Scientist: The target is a thioredoxin-dependent peroxiredoxin from Burkholderiales.

Target sequence: MSLSSKINTLKVSMADKVPLEALQAMGNAAQALASSGIAQKALKVGARAPTFELPDADGHIVPLNDLLKDGPVVLTFYRGQWCPFCNLTLAALQRELSQIKKTGATLIAVSPQTPAATGATVKATKTEFPVLSDAGNKVARAFGLVFSLSAEMRPIYHQLGADLPTVNGDASYELPLAATYVIGRDRHIAYAFVDSDYSKRMEPSEIVRVLKTL

Starting binder: GDDSLENMENLDLFEYAMLLAFLNFDEAKEPAEIFIDDDELLELFEEIYFTDDDEEFEELLEEFAERIEDDVAEELLEAALYYQRRRRRARRR

Folding the sequences together gives this model.
Amino acid sequence: MSLSSKINTLKVSMADKVPLEALQAMGNAAQALASSGIAQKALKVGARAPTFELPDADGHIVPLNDLLKDGPVVLTFYRGQWCPFCNLTLAALQRELSQIKKTGATLIAVSPQTPAATGATVKATKTEFPVLSDAGNKVARAFGLVFSLSAEMRPIYHQLGADLPTVNGDASYELPLAATYVIGRDRHIAYAFVDSDYSKRMEPSEIVRVLKTL
Amino acid sequence: GDDSLENMENLDLFEYAMLLAFLNFDEAKEPAEIFIDDDELLELFEEIYFTDDDEEFEELLEEFAERIEDDVAEELLEAALYYQRRRRRARRR
Repeated sequence: MSLSSKINTLKVSMADKVPLEALQAMGNAAQALASSGIAQKALKVGARAPTFELPDADGHIVPLNDLLKDGPVVLTFYRGQWCPFCNLTLAALQRELSQIKKTGATLIAVSPQTPAATGATVKATKTEFPVLSDAGNKVARAFGLVFSLSAEMRPIYHQLGADLPTVNGDASYELPLAATYVIGRDRHIAYAFVDSDYSKRMEPSEIVRVLKTL
Repeated sequence: GDDSLENMENLDLFEYAMLLAFLNFDEAKEPAEIFIDDDELLELFEEIYFTDDDEEFEELLEEFAERIEDDVAEELLEAALYYQRRRRRARRR
């Protein structure tokens, strides 16, 4: 059975089993996000990346421009440790870290989590690259990645153990779309994956391939 | 009502994993069997579903992830088990 056939069967098998209120909230939120235009606002290949300076878990400031002096930067936006897909993405990038470093590039990850929650994430995921705290999603917003979690979805997130006000240190309920960029030394984006496009997946091997052309 | 499939139209693996996390094991077994046809792997899926100890959960989940060969099925079911675990822990406290 093909993957697309399995996904369709999955939808049918769940349709009458899941809580109706949760399904309606998710459907409404997905529709609102799709119609918001956020995918068009996200920075794409060829755009000039915004500059930024962000703290790591220990409070040490990491300026993008300093990293770019040493080589290209692989920048990944993730939502938080509470998100299993984000953890899988960080693990995939960690497995490719040596290949990324061989090209001269630096890998960094960014989320709205507090420095304390960021430190917990680093320990849990055993990442060996800088993981930075983007308080208030300031950098994510400059990349066009920020959305506000709908009021209907907030209790669902709480039920699933994602206490956003605690892990992010504010009550905004704003989150970034997961995204991975390669930023060249000239501060132009050479690769972009933004997790709002069903037709694409983040491919660490493609990131390495792009890095080799820089 | 009869809108359920319509509400799933724009959902992706992330939302499917969250929806699966709301199912009890008896309800989750049939959806999981779409991706798992190995009886030992299904037994492992059940064991993870009911494991209370955090270290045991992580160990069993790692074994599950190593044995499931379909990358998309791995991502989906692993995420669903994590969300389900977080849901159980959130309710316990």

Colleague: All the structures and changes in binding here are computed, not measured.

Scientist: Would Leu13Asp make the binder better?

Colleague: Probably not; predicted binding is far worse. Leu13, in the binder's second helix, rests against the target's Phe85. With aspartate, the model finds no reliable way to place the binder. A short, charged side chain is presumably a poor partner for that aromatic ring. The starting design stays.

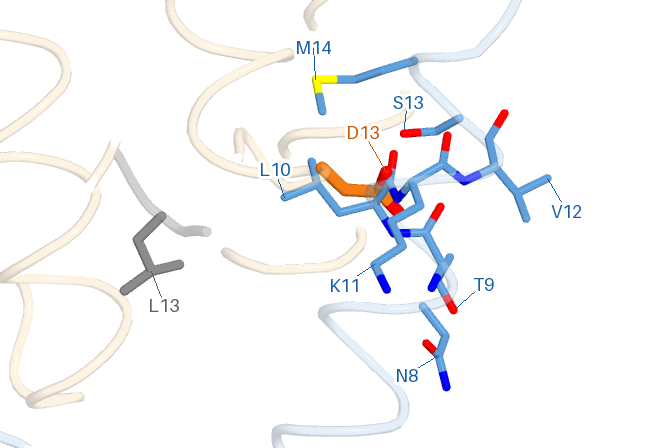
Leu13Asp overlaid on the earlier pose, with target residues Asn8 through Met14; in close-ups the old side chain is gray, the new one orange and the target's residues blue. Here and below, any dashes link polar atoms that lie close in one sampled model; the description keeps to bonds found in a majority of the models.

Scientist: Tell me if Ile34Tyr compromises binding.

Colleague: Yes, predicted binding is weaker. Ile34, in the third helix, lies against the target's Lys6, Thr9 and Leu10, while tyrosine reaches only Thr9. Elsewhere, binder Pro31 gains target Leu10 and binder Arg86 hydrogen-bonds to the backbone of target Gln81, but binder Leu5 and Tyr16 lose target Val12 and Met14, respectively. The long ring seems to fit this target helix less well than compact isoleucine, which stays.

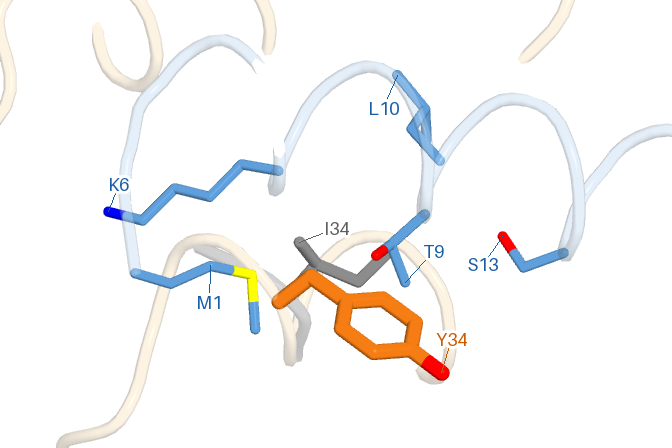
Ile34Tyr with the target's Lys6, Thr9, Leu10 and Ser13.

Scientist: Say whether Met8Leu hurts or helps binding to the target.

Colleague: It hurts badly, by prediction. Met8, in the first helix, nestles among the target's Lys11, Met14, Ala15 and Leu23. Leucine is also hydrophobic, yet it yields no dependable complex. Methionine's flexible, unbranched chain may fit where a branched one cannot, so it remains.

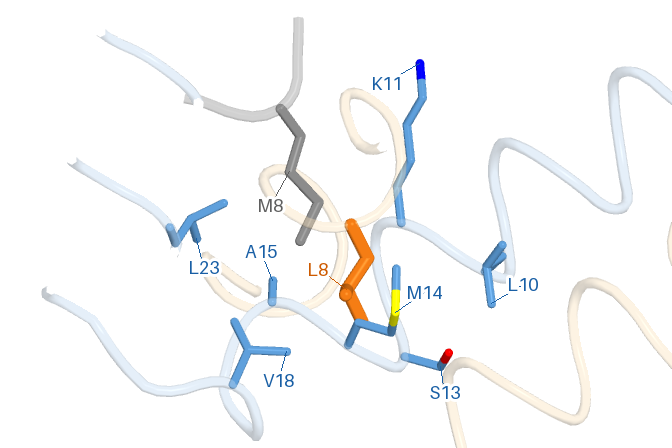
Met8Leu overlaid on the earlier pose, with the target's Lys11, Met14, Ala15 and Leu23.

Scientist: Would Glu9Asn improve the binder?

Colleague: Probably not; it looks much worse in the prediction. Glu9, also in the first helix, has no consistent contact with the target, yet with asparagine the binding arrangement becomes uncertain. The contacts don't explain this. Asparagine favors helices less than glutamate does, which might matter. Glu9 is kept.

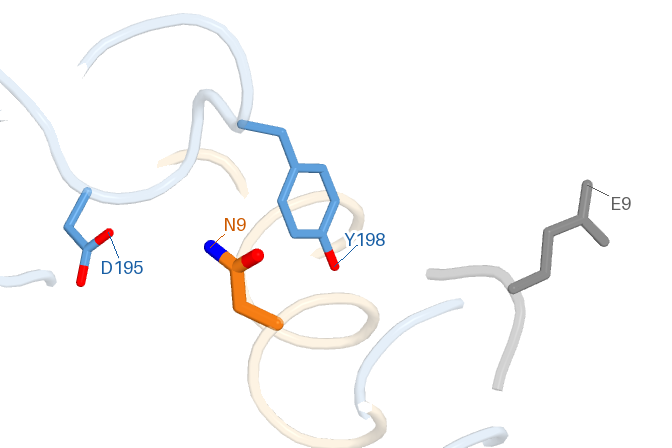
Glu9Asn overlaid on the earlier pose, with the target's Asp195 and Tyr198.

Scientist: Does Arg87Phe compromise binding?

Colleague: It doesn't; it is predicted to strengthen it. Arg87, in the sixth helix, leans on the target's Gln159 and Leu160. Phenylalanine keeps those partners, and binder Phe22 picks up target Ala22. A nonpolar ring plausibly covers Leu160 better than a flexible, charged side chain. This becomes the best design so far.

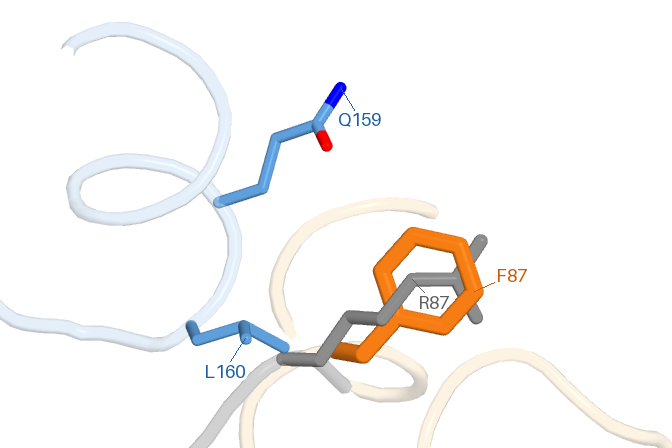
Arg87Phe with the target's Gln159 and Leu160.

Scientist: Does Arg86Tyr, next door, hurt or help?

Colleague: It hurts, with a large predicted loss. In the best design so far, Arg86 hydrogen-bonds to the backbone of target Trp82 and touches target Leu160. Tyrosine lies against the target's Trp82, Leu160 and Gly161 but lacks that bond. A backbone hydrogen bond between binder Glu27 and target Lys17 also disappears. Added packing apparently cannot replace arginine's polar contact, so Arg86 stays.

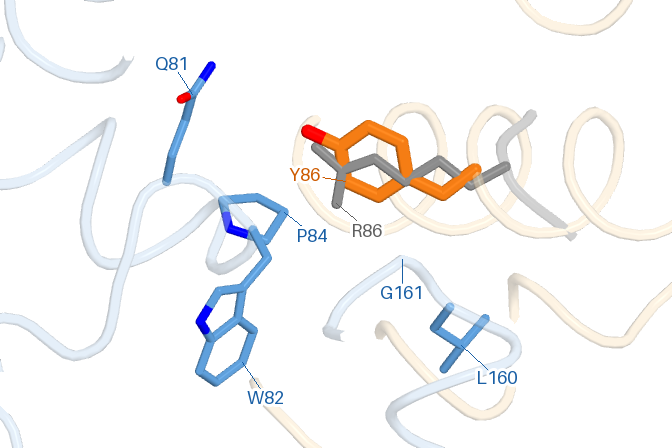
Arg86Tyr with the target's Trp82, Leu160 and Gly161.

Scientist: Would Tyr83Phe make it a better binder?

Colleague: Probably not; predicted binding looks about unchanged. At this spot in the sixth helix, either ring sits against the target's Pro84 and Leu160, suggesting that the hydroxyl contributes little. The swap isn't carried forward.

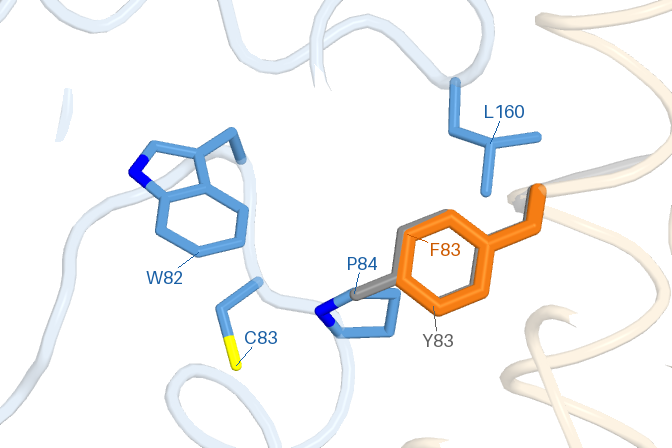
Tyr83Phe with the target's Pro84 and Leu160.

Scientist: Tell me whether Tyr83Ala weakens binding.

Colleague: Yes, severely, according to the model. Alanine removes the ring that covered the target's Pro84 and Leu160, and no convincing complex emerges. Together with the previous trial, this points to the ring's nonpolar bulk as the useful part. Tyr83 remains.

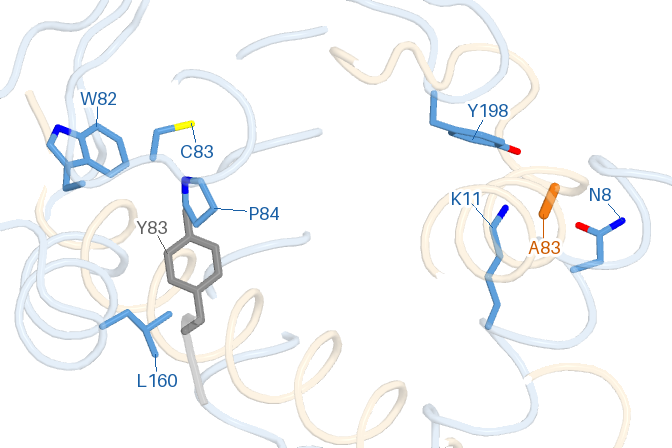
Tyr83Ala overlaid on the earlier pose, with the target's Trp82, Cys83, Pro84 and Leu160.

Scientist: Say whether Glu75Ile helps or hurts.

Colleague: It hurts; computed binding falls sharply. Glu75, in the sixth helix, touches the target's Phe85 and Leu88 and forms a salt bridge with its Arg201. Isoleucine preserves the packing but cannot pair with a charge. Losing the bridge is the likely cost, so glutamate is retained.

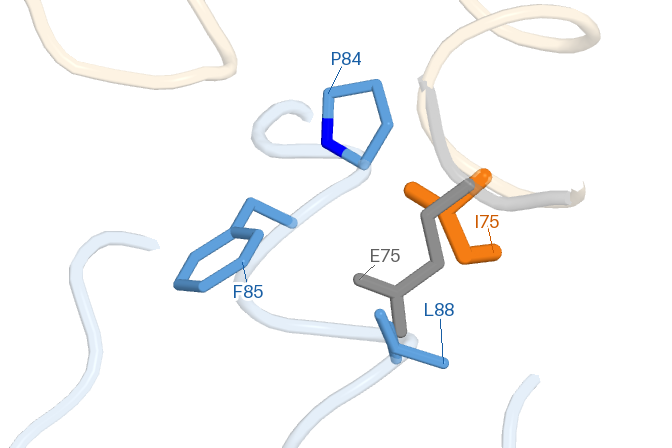
Glu75Ile with the target's Pro84, Phe85 and Leu88, the old binder overlaid on the new pose.

Scientist: Would Leu13Ala make the binder better?

Colleague: Probably not; the prediction is far worse. Leu13 now touches the target's Phe85 and Tyr198, and alanine still reaches both. However, binder Glu15 loses target Met26, binder Ala17 loses target Phe85, and binder Glu27 loses its backbone hydrogen bond to target Lys17. Since aspartate also fares badly here, a sizable hydrophobic side chain may be needed to seat the second helix. Leu13 stays.

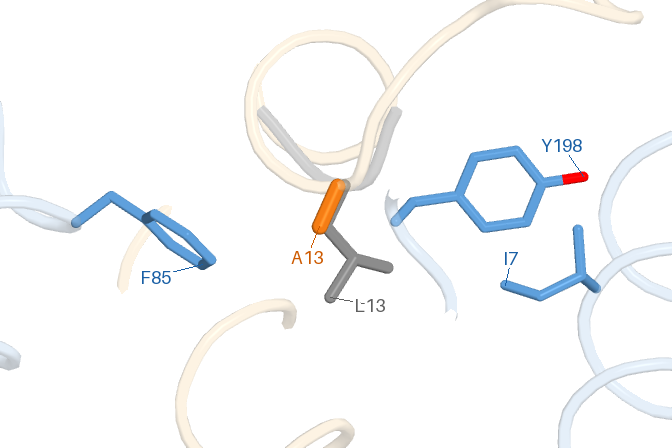
Leu13Ala with the target's Ile7, Phe85 and Tyr198.

Scientist: Tell me if Phe87Glu compromises binding.

Colleague: Yes, it is expected to compromise it heavily. Phe87 covers the target's Gln159 and Leu160, whereas glutamate leaves the binder without a trustworthy placement. Phenylalanine ranks above arginine here, and glutamate does poorly. That suggests the patch prefers a large nonpolar surface and tolerates an acid badly. Phe87 is kept.

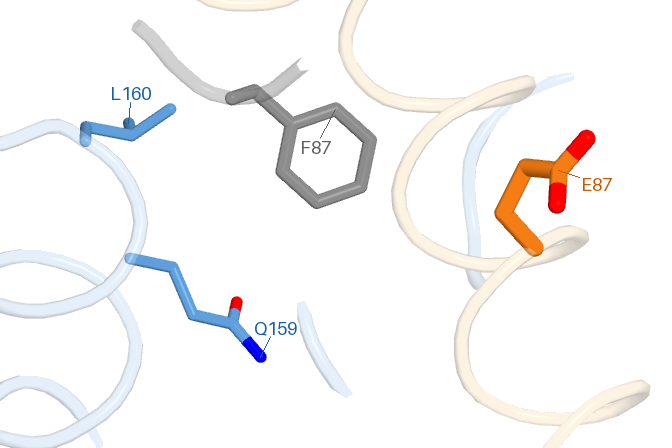
Phe87Glu overlaid on the earlier pose, with the target's Gln159 and Leu160.

Scientist: Does Leu19Phe hurt or help binding?

Colleague: It hurts a great deal in the model. Leu19, in the second helix, tucks among the target's Val18, Leu23 and Met26. With phenylalanine, the predicted arrangement can't be trusted. The site is hydrophobic, but the rigid ring is probably too large for it. Leucine remains.

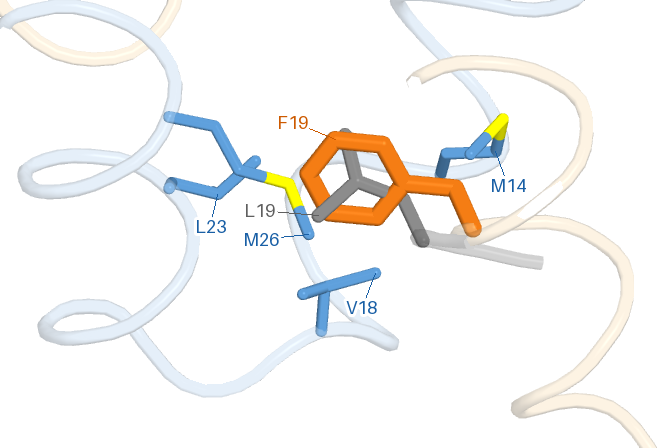
Leu19Phe with the target's Met14, Val18, Leu23 and Met26.

Scientist: Would Phe14Glu improve the binder?

Colleague: Probably, yes; predicted binding is stronger. Phe14, in the second helix, touches the target's Arg79, Trp82, Cys83, Phe85 and Tyr157. Glutamate gives up most of that packing but keeps Phe85 and forms a salt bridge with Arg79. Binder Arg86 also gains target Gly161, while binder Asp12 and Ala17 lose target Tyr198 and Phe85, respectively. Pairing with the arginine's charge seems to outweigh those losses. The best design so far now carries Phe14Glu/Arg87Phe.

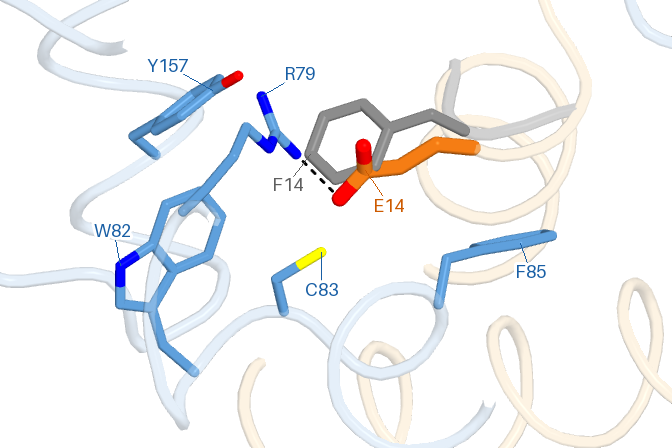
Phe14Glu with the target's Arg79, Trp82, Cys83, Phe85 and Tyr157.

Scientist: Tell me whether Tyr16Val compromises binding.

Colleague: No, predicted binding is essentially intact. Tyr16, in the second helix, spans the target's Ile7, Leu10, Lys11 and Met14; the smaller valine keeps only Lys11 and Met14. Binder Met8 and Leu11 gain backbone hydrogen bonds to target Lys11, and Met8 gains target Ala15. Meanwhile binder Ser4 loses Ala15, binder Leu5 loses Lys11, and binder Asp70 loses its salt bridge to target Lys6. The gains and losses may roughly cancel, and Tyr16 stays.

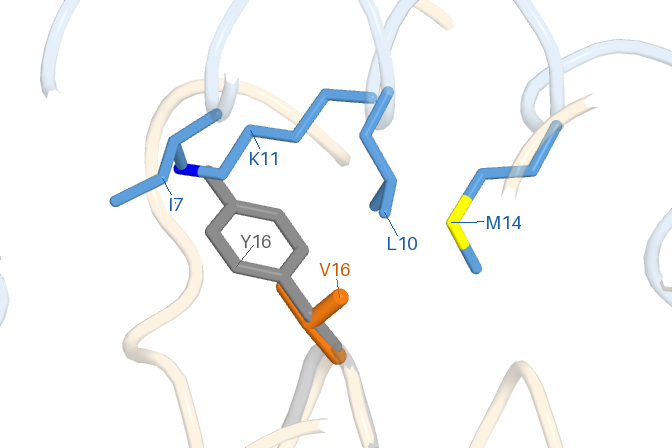
Tyr16Val with the target's Ile7, Leu10, Lys11 and Met14.

Scientist: Say whether Ala90Arg hurts or helps.

Colleague: Neither; the prediction is about the same. Ala90, toward the end of the sixth helix, only grazes target Gln159. Arginine hydrogen-bonds to target His158, including its backbone, and lies against the target's His158, Gln159 and Gly161. Binder Glu30 also picks up target Ser13. These additions bring no clear benefit, perhaps because polar contacts at the rim compete with water. The swap is not adopted.

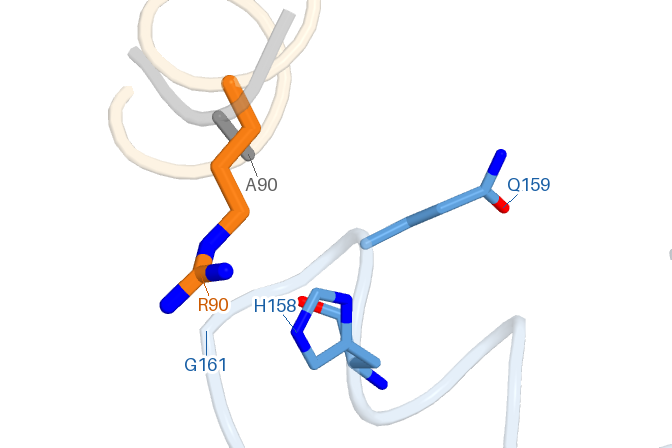
Ala90Arg with the target's His158, Gln159 and Gly161.

Scientist: Which design is best overall?

Colleague: The one carrying Phe14Glu/Arg87Phe. It is predicted to bind far better than the start, and its interface is modelled with confidence.

Its sequence: GDDSLENMENLDLEEYAMLLAFLNFDEAKEPAEIFIDDDELLELFEEIYFTDDDEEFEELLEEFAERIEDDVAEELLEAALYYQRRFRRARRR

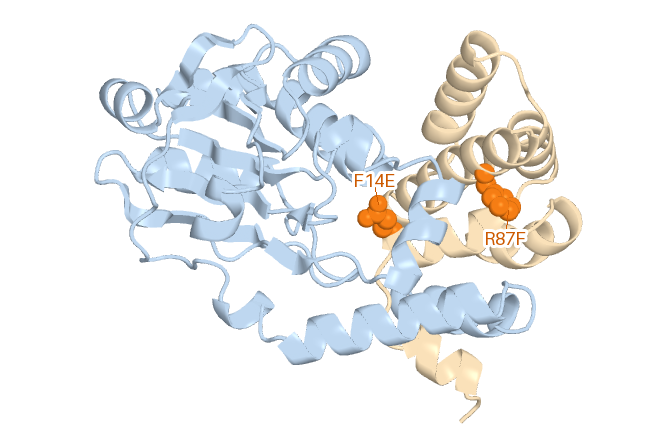
The whole final complex, with the target pale blue, the binder pale orange and the side chains that differ from the start as orange spheres.

Scientist: So what does this target want from a binder?

Colleague: The predictions favor hydrophobic side chains matched to each site. That means flexible methionine at binder position 8, against target Met14 and Leu23; leucine at 13, against target Phe85 and Tyr198; leucine at 19, among target Val18, Leu23 and Met26; and isoleucine at 34, beside target Leu10. Aromatic rings suit binder positions 83 and 87, around target Leu160.

They also favor charged side chains with specific partners: binder Glu14 with target Arg79, binder Glu75 with target Arg201, and binder Arg86 with the backbone of target Trp82. There is some latitude for valine at binder position 16, phenylalanine at 83 and arginine at 90, though without predicted gain.

The predictions argue against rings at binder positions 19 and 34, leucine at 8, alanine at 13 or 83, acids at 13 or 87, and trading the polar contacts at 75 or 86 for packing alone. They also favor keeping binder Glu9 over asparagine, even though it makes no lasting contact with the target.